# A nanobody against a KilA-N domain protein

An arginine on a target loop offers a binder both a positive charge and a long side chain to pack against. The target is a KilA-N DNA-binding domain-containing protein from Pseudomonadaceae, and the binder is a nanobody. All structures and binding effects here are computed, and however plausible, none is measured.

Target sequence: MSTVDPITFAGTETLSLRQLDELNGLPKGTNFRWFKVCEADLVERVDYFLLPADEHQELIDRLKADGRIYPSTRHLLLLTRRGYQQLRQRSLS

Starting nanobody: QVQLVESGGGLVQVGGSLRLSCVVSGSVPSNYLIGWYRQAPGKRREMVADINSRGSTNYAGSVKGRFTISRDNAKKTSYLQMNNVKPEDTGVYYCRLYSLDDYWGQGTQVTVSS

This is the structural model for those sequences.
């Protein structure tokens, strides 16, 4: 079961950290830790979007209700396809 | 140990121009997204503009066409050029570094006088 429902943001299809963890059968927090390791090599708005809670609370609340992000999410991190490819490349090497 | 320091605020007449600067110090990756926010008395802080490491920009509708955000990555500095200022542009202007450890400057006052 690998079907996911992408999150559209700013005209771009993205996946949340939860969606990435679940898509790959990984424990909660795995893609967050990978993101932190390679954050310096990623470009905001190209590889990911960081959506602060103070500006995006309504979206964050809806995505929590839909189960597409973890209930513990404070600031929302969304990976583009390119960003996910970067995370996966570094996690395999 | 990341610090953001704004400068360039002050008094400016309606229709005038002012340039704000935000210097980022400390150990930050060059790929950071930096933004400018403002807060008028009695109002919530609102986004004004942001710019990513590749120069892609966003603007609030109220400032589009009048304000220009830019950055100099070598100097770790962001600039906000405010042209044709209006009374509603009065407020404290903050820069923000978008990261999981969310950093804000202390703010610089801009006052637009008629």
């Amino acid at each position: 079961m690998s079907t996911v429902d992408p999150i559209t943001f700013a005209g771009t299809e993205t996946l949340s950290l939860r969606q990435l963890d679940e898509l790959n059968g990984l424990p909660k927090g795995t893609n967050f830790r990978w993101f932190k390791v390679c954050e310096a090599d990623l470009v905001e708005r190209v590889d990911y979007f960081l959506l602060p809670a103070d500006e995006h609370q309504e979206l964050i609340d809806r995505l929590k209700a839909d189960g597409r992000i973890y209930p513990s999410t404070r600031h929302l991190l969304l990976l583009t396809r390119r960003g996910y490819q970067q995370l996966r490349q570094r996690s395999l090497s | 140990q990341v610090q953001l320091v704004e400068s360039g605020g002050g008094l400016v007449q309606v229709g005038g121009s002012l340039r704000l600067s935000c210097v980022v110090s400390g150990s930050v990756p060059s790929n950071y997204l930096i933004g400018w926010y403002r807060q008028a008395p009695g109002k919530r802080r609102e986004m004004v503009a942001d710019i990513n490491s590749r120069g892609s920009t966003n603007y609030a509708g109220s400032v589009k066409g009048r304000f220009t955000i830019s950055r100099d990555n070598a100097k770790k500095t962001s600039y906000l050029q405010m042209n044709n200022v209006k009374p509603e542009d009065t407020g404290v202007y903050y820069c923000r570094l978008y990261s999981l450890d969310d950093y804000w400057g202390q703010g610089t006052q801009v006052t637009v006088s008629s």

Numbering runs sequentially along each chain, without an antibody scheme. The arginine, target R45, forms a salt bridge with binder D50 in CDR2. CDR1 lies against target E39, A40 and L42, while CDR3 reaches from target F32 across to P52, D54 and E55. Every substitution is in the binder, and each variant is built on, and compared with, the best design so far.

## CDR3 and the neighboring loops

S to D at position 99 is predicted to impair binding. S99, in CDR3, only grazes target E39 and L50, and the variant cannot be placed reliably. An acid beside E39 may be repelled.

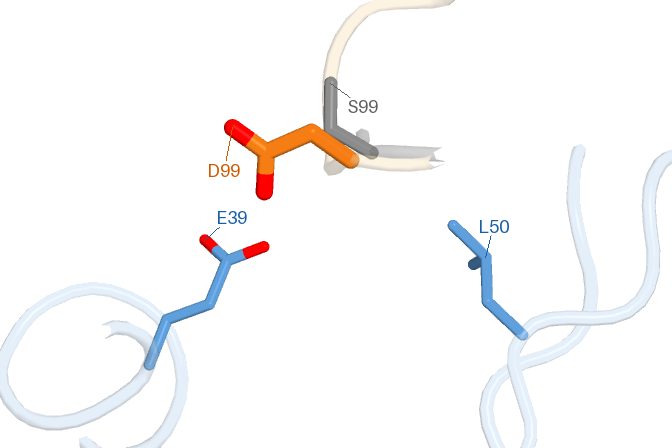
S to D at position 99, laid onto the earlier pose near target E39 and L50, with the old side chain gray, the new one orange and target residues blue. These views use one predicted model apiece and draw its polar contacts as dashes; the text goes by what most predictions agree on, which may be fewer bonds.

The combination of S to P at position 56, T to N at 57 and D to E at 102 comes out behind in the prediction. Binder T57 and D102 are marginal contacts, but the S56 backbone hydrogen-bonds to target R45. Proline restricts the backbone and lacks an amide hydrogen, a possible cause, though the uncertain pose cannot confirm it.

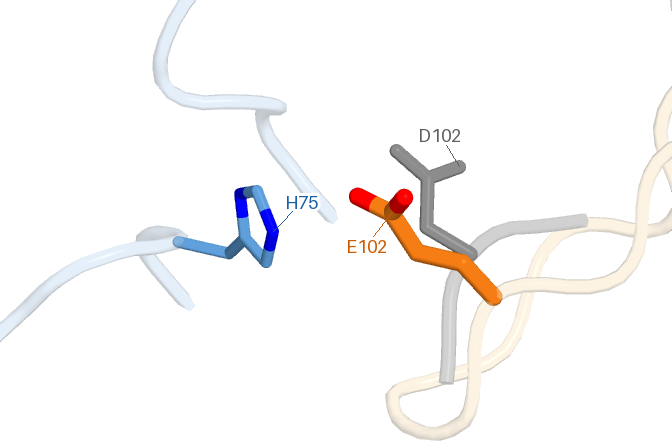
D to E at position 102, with target H75.

P to R at position 29, S to A at 56 and L to I at 100 are together computed to be unfavorable. Binder P29 rests on target A40, and L100 on target F32, F35 and K36. With these positions and S56 changed at once and no dependable pose, the cause stays open.

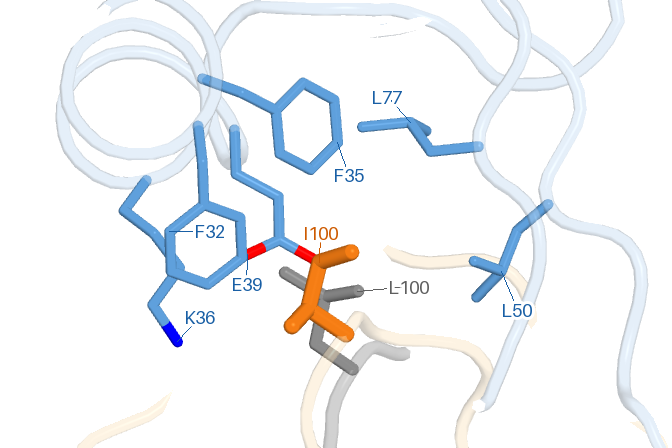
L to I at position 100, with target F32, F35 and K36.

D to Q at position 102 is predicted to improve binding. The aspartate only brushes target H75, whereas glutamine packs against both H75 and P52. A longer, uncharged side chain seems to suit these rings. Q102 is carried forward.

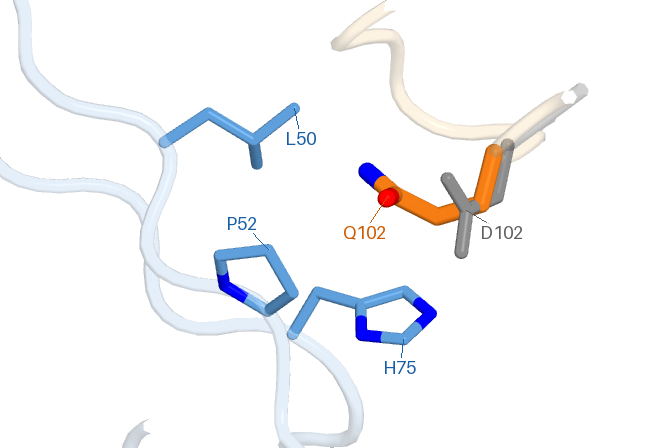
D to Q at position 102, with target P52 and H75.

For S to Y at position 53 with L to V at 100, the predicted effect is strongly negative. Binder S53 lies at the edge of target V43, and L100 against target F32 and F35. The pose becomes uncertain; tyrosine may crowd CDR2, or valine may fall short of the phenylalanines.

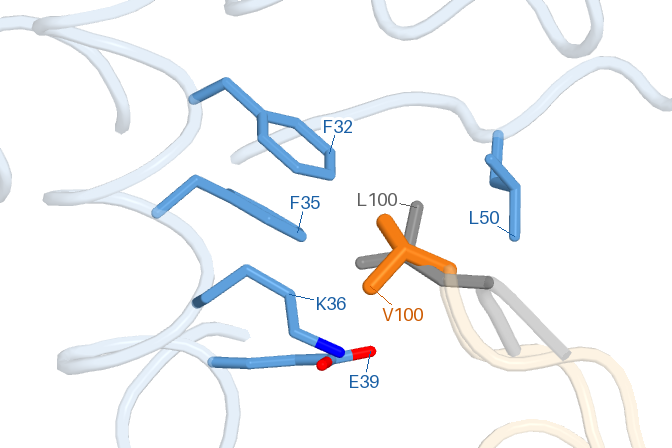
L to V at position 100, with target F32 and F35.

On its own, L to I at position 100 is computed to be unfavorable, and yields no trustworthy pose. Isoleucine is as hydrophobic as leucine but branches nearer the backbone, so shape probably matters beside target F32 and F35.

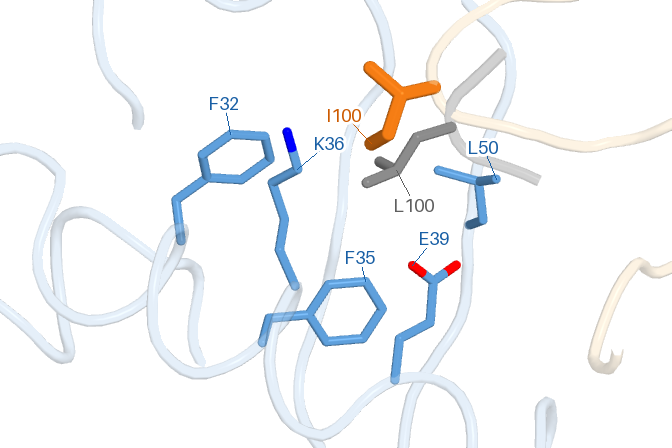
The single substitution L to I at position 100, with target F32 and F35.

## The target's arginine and aromatic patch

D to N at position 50 with N to I at 58 leaves predicted binding about unchanged. The salt bridge from binder position 50 to target R45 becomes a hydrogen bond, while position 58 goes from grazing R45 to packing against it. The packing may offset the weaker electrostatics. Neither substitution is kept.

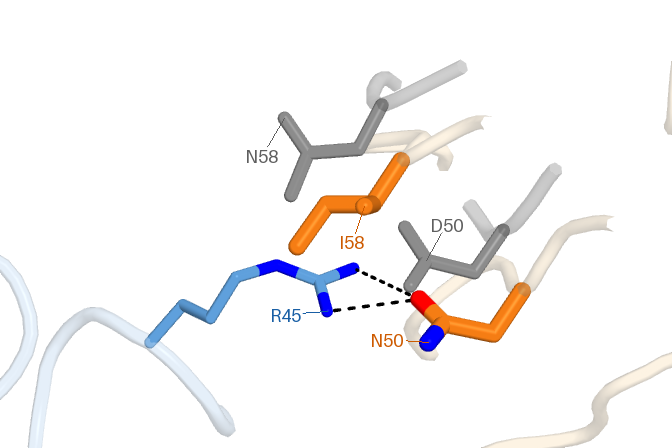
D to N at position 50 and N to I at 58, with target R45.

With P to S at position 29, I to E at 51 and L to Y at 100, the design comes out far ahead in the prediction. Binder S29 keeps the packing on target A40 and adds a hydrogen bond to its backbone. E51 just reaches target R45, where isoleucine had no steady contact. Y100 gives up target F35 but packs against F32, L50, H75 and L77, and hydrogen-bonds to the H75 backbone and, through its own backbone, to E39.

Elsewhere, binder Y32 gains packing on target E39, D101 forms a salt bridge with target K36, and N31 trades its hydrogen bonds to the E39 and L42 backbone for one to A40. Tyrosine's broad ring and polar tip look well suited to this patch, but no substitution is isolated. All three are carried forward.

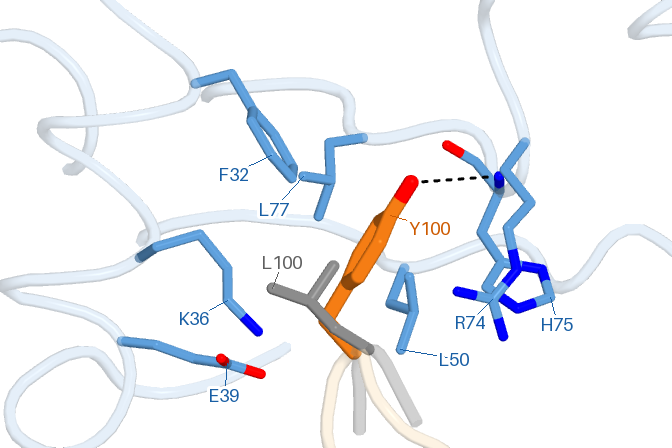
L to Y at position 100, with target F32, E39, L50, H75 and L77.

## CDR3 at the target's proline, and the CDR1 edge

Y to G at position 98 is predicted to impair binding severely. The tyrosine packs against target P52, while glycine only skims E44 and Y48. Binder R96 also loses its hold on target P52 and D54, and binder Y32 leaves E39. These losses, with little in return, may explain the drop.

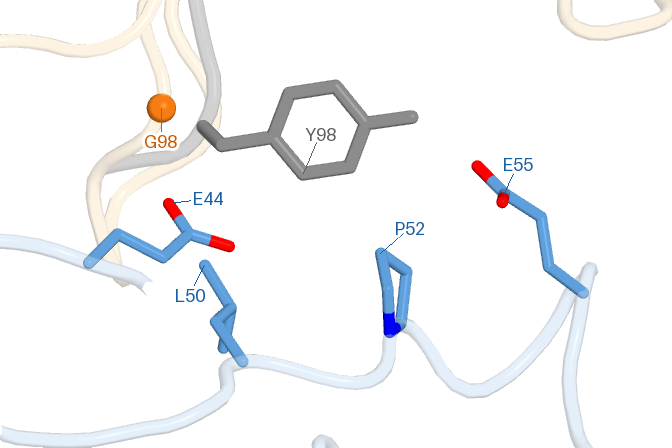
Y to G at position 98, with target E44, L50, P52 and E55.

S to L at position 29 with N to D at 31 is computed to be highly unfavorable. Both original residues hydrogen-bond to the target A40 backbone, and the new pose is unresolved. Neither new side chain can donate such a bond, and aspartate adds charge near an acidic stretch.

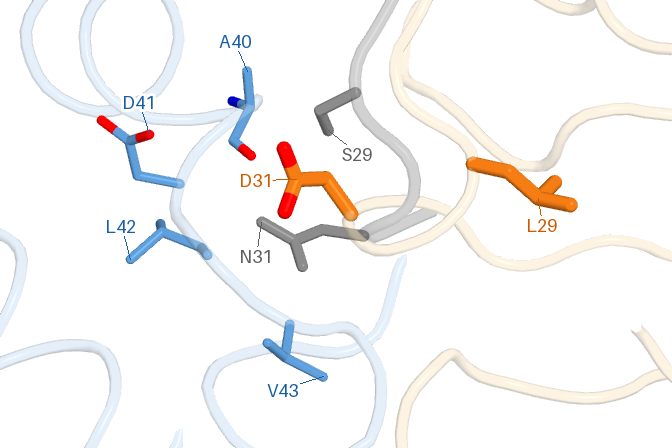
S to L at position 29 and N to D at 31, laid onto the earlier pose near target A40, D41 and L42.

The predicted effect of Y to F at position 32 with R to L at 96 is sharply negative. Binder Y32 packs against target E39, and R96 against P52 while forming salt bridges with target D54 and E55. No reliable pose emerges. Leucine cannot pair with those acids, though the lost tyrosine hydroxyl may also matter.

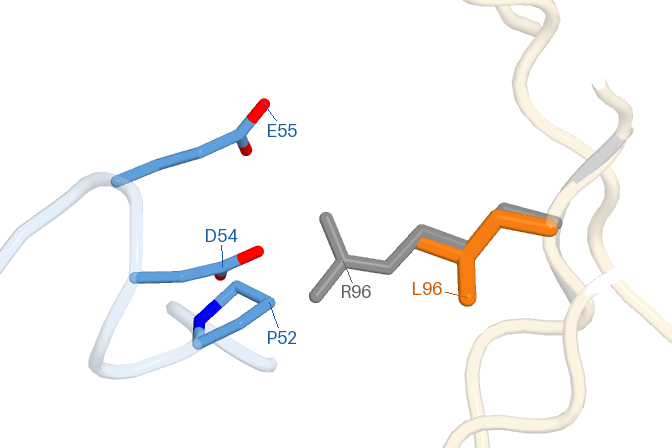
R to L at position 96, laid onto the earlier pose near target P52, D54 and E55.

A variant with N to Y at position 31, N to M at 58 and R to L at 96 falls far behind in the prediction, without a settled pose. Binder N58 is peripheral to target R45, so the likelier causes are the lost charge at 96 or a bulky ring where N31 bonds to the target backbone.

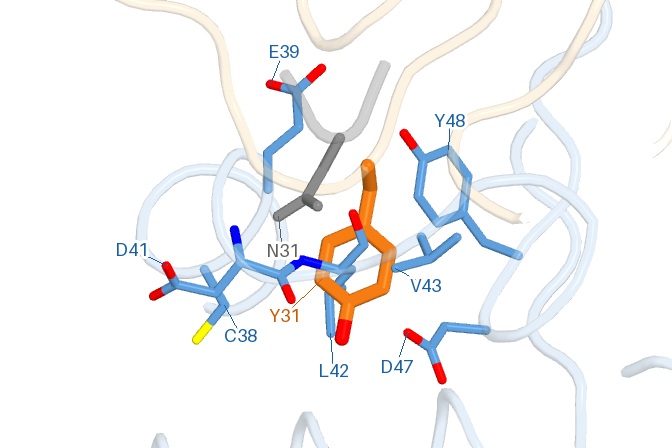
N to Y at position 31, laid onto the earlier pose near target E39, L42 and V43.

Y to V at position 98 is computed to be strongly unfavorable. The model cannot place this variant with confidence. A short, branched side chain may fail to replace the ring on target P52, with no other substitution to compensate.

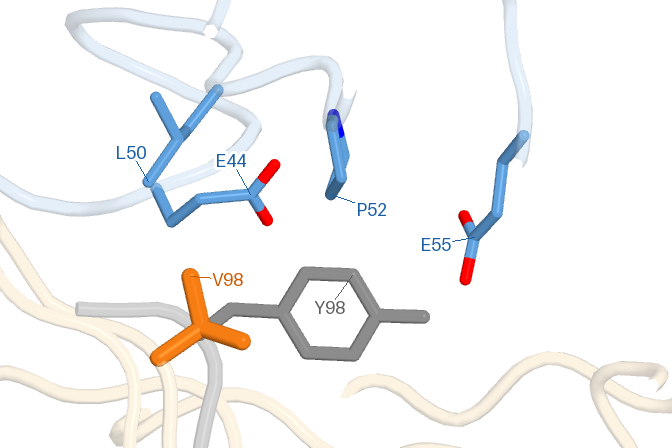
Y to V at position 98, with target E44, L50, P52 and E55.

## CDR2 and the charged surroundings of CDR3

D to Y at position 50 with N to K at 52 is predicted to impair binding greatly. Binder D50 pairs with target R45, and N52 hydrogen-bonds to the E44 backbone. The pose is doubtful, but removing an acid and adding a positive charge beside R45 plausibly disrupts both interactions.

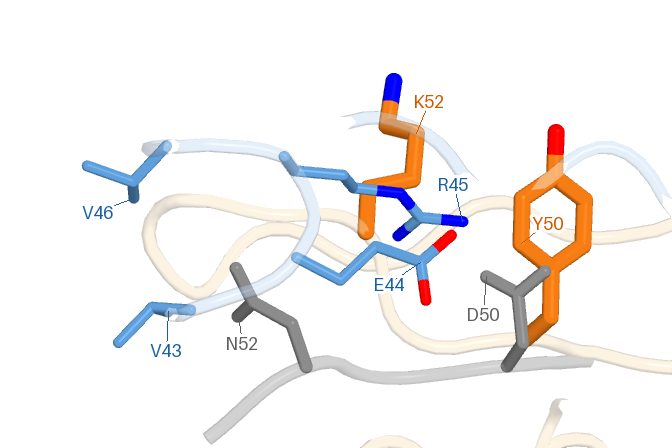
D to Y at position 50 and N to K at 52, laid onto the earlier pose near target E44 and R45.

Y to G at position 98 with D to E at 101 comes out ahead in the prediction. Glycine again gives up target P52, and binder R96 loses its packing there and its salt bridges with D54 and E55. However, the longer E101 pairs with target R74 instead of K36, and binder S56 gains a hydrogen bond to R45.

Since G98 alone is strongly unfavorable in the prediction, E101 makes the difference in this background, perhaps helped by a more flexible loop. Whether it helps without glycine is untested. Both are carried forward.

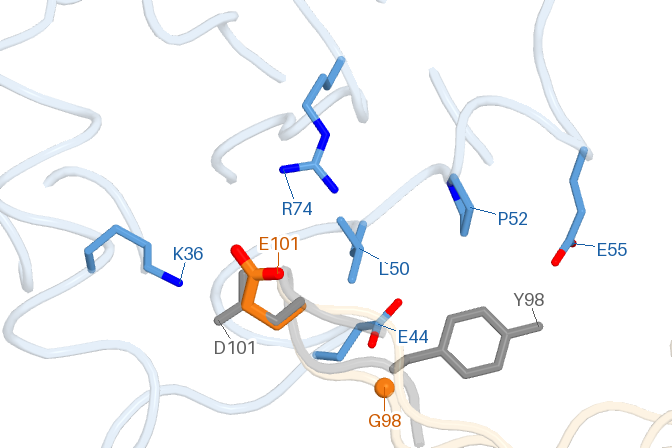
Y to G at position 98 and D to E at 101, with target K36, P52 and R74.

For R to L at position 96, G to F at 98 and Y to D at 100, the predicted effect is heavily negative and the pose indeterminate. Binder R96 and G98 now make only light contact, so suspicion falls on losing the Y100 ring and placing an acid near target E39. Phenylalanine could also crowd the loop.

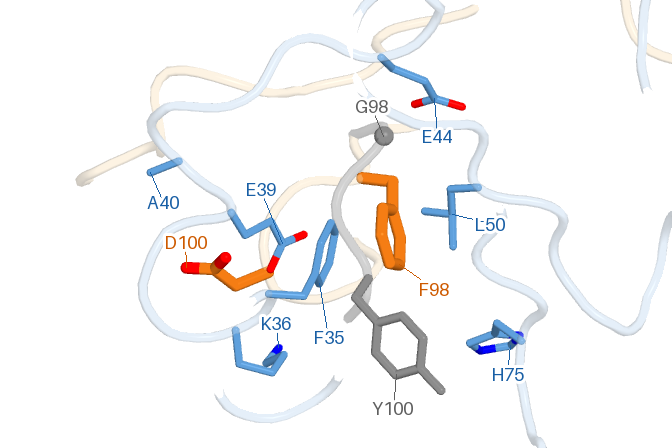
Y to D at position 100 and G to F at 98, laid onto the earlier pose near target E39, L50 and H75.

S to N at position 53, R to K at 54 and N to D at 58 together come out far behind in the prediction, with no credible pose. Binder S53 and N58 are fringe contacts. R54 packs against target V43 but sits near the like-charged R82, and lysine keeps that charge. The contacts do not explain so large a loss.

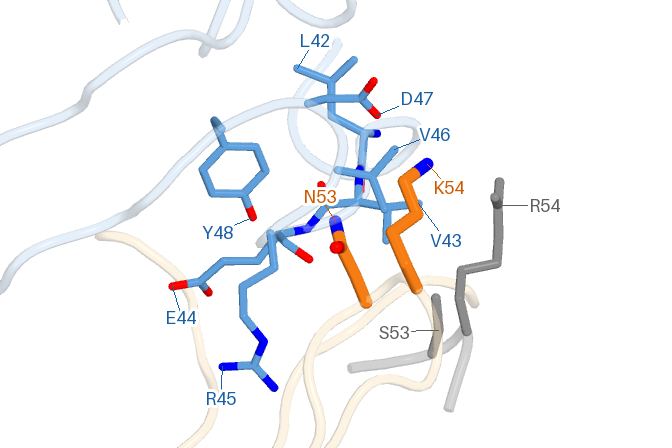
R to K at position 54 and S to N at 53, laid onto the earlier pose near target V43, E44 and R45.

## The whole interface

The best design overall carries S29, E51, G98, Y100, E101 and Q102. It is predicted to bind far better than the starting nanobody, with a confidently modelled interface.

Final nanobody: QVQLVESGGGLVQVGGSLRLSCVVSGSVSSNYLIGWYRQAPGKRREMVADENSRGSTNYAGSVKGRFTISRDNAKKTSYLQMNNVKPEDTGVYYCRLGSYEQYWGQGTQVTVSS

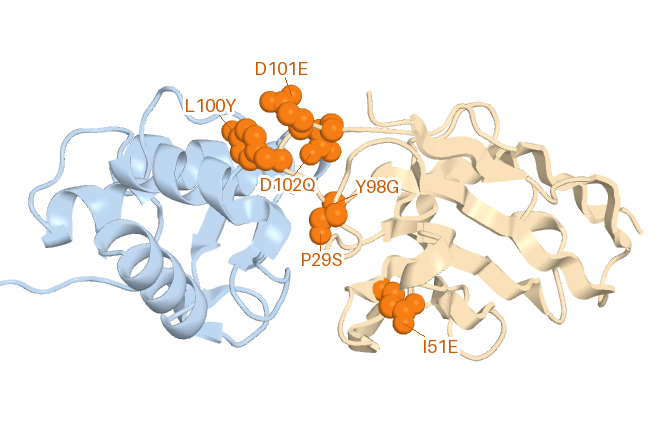
The final complex, with the target pale blue, the binder pale orange and side chains that differ from the start as orange spheres.

The predictions favor tyrosine at binder position 100, spanning target F32, L50, H75 and L77, and neutral glutamine at 102 against P52 and H75. They favor glutamate at 101, reaching target R74, together with glycine at 98. In CDR1, small hydrogen-bond donors at 29 and 31 suit the target backbone around A40. In CDR2, N52 and S56 hold target E44 and R45, and position 50 suits aspartate, or asparagine when isoleucine occupies 58. Framework Y37 retains its hydrogen bond to target E55.

The predictions disfavor isoleucine at 100, aspartate at 99, and shrinking residue 98 without a compensating change. Valine or aspartate at 100, leucine at 96 and bulky replacements at 29, 31, 50 and 52 also warrant caution, although these appear only in combinations.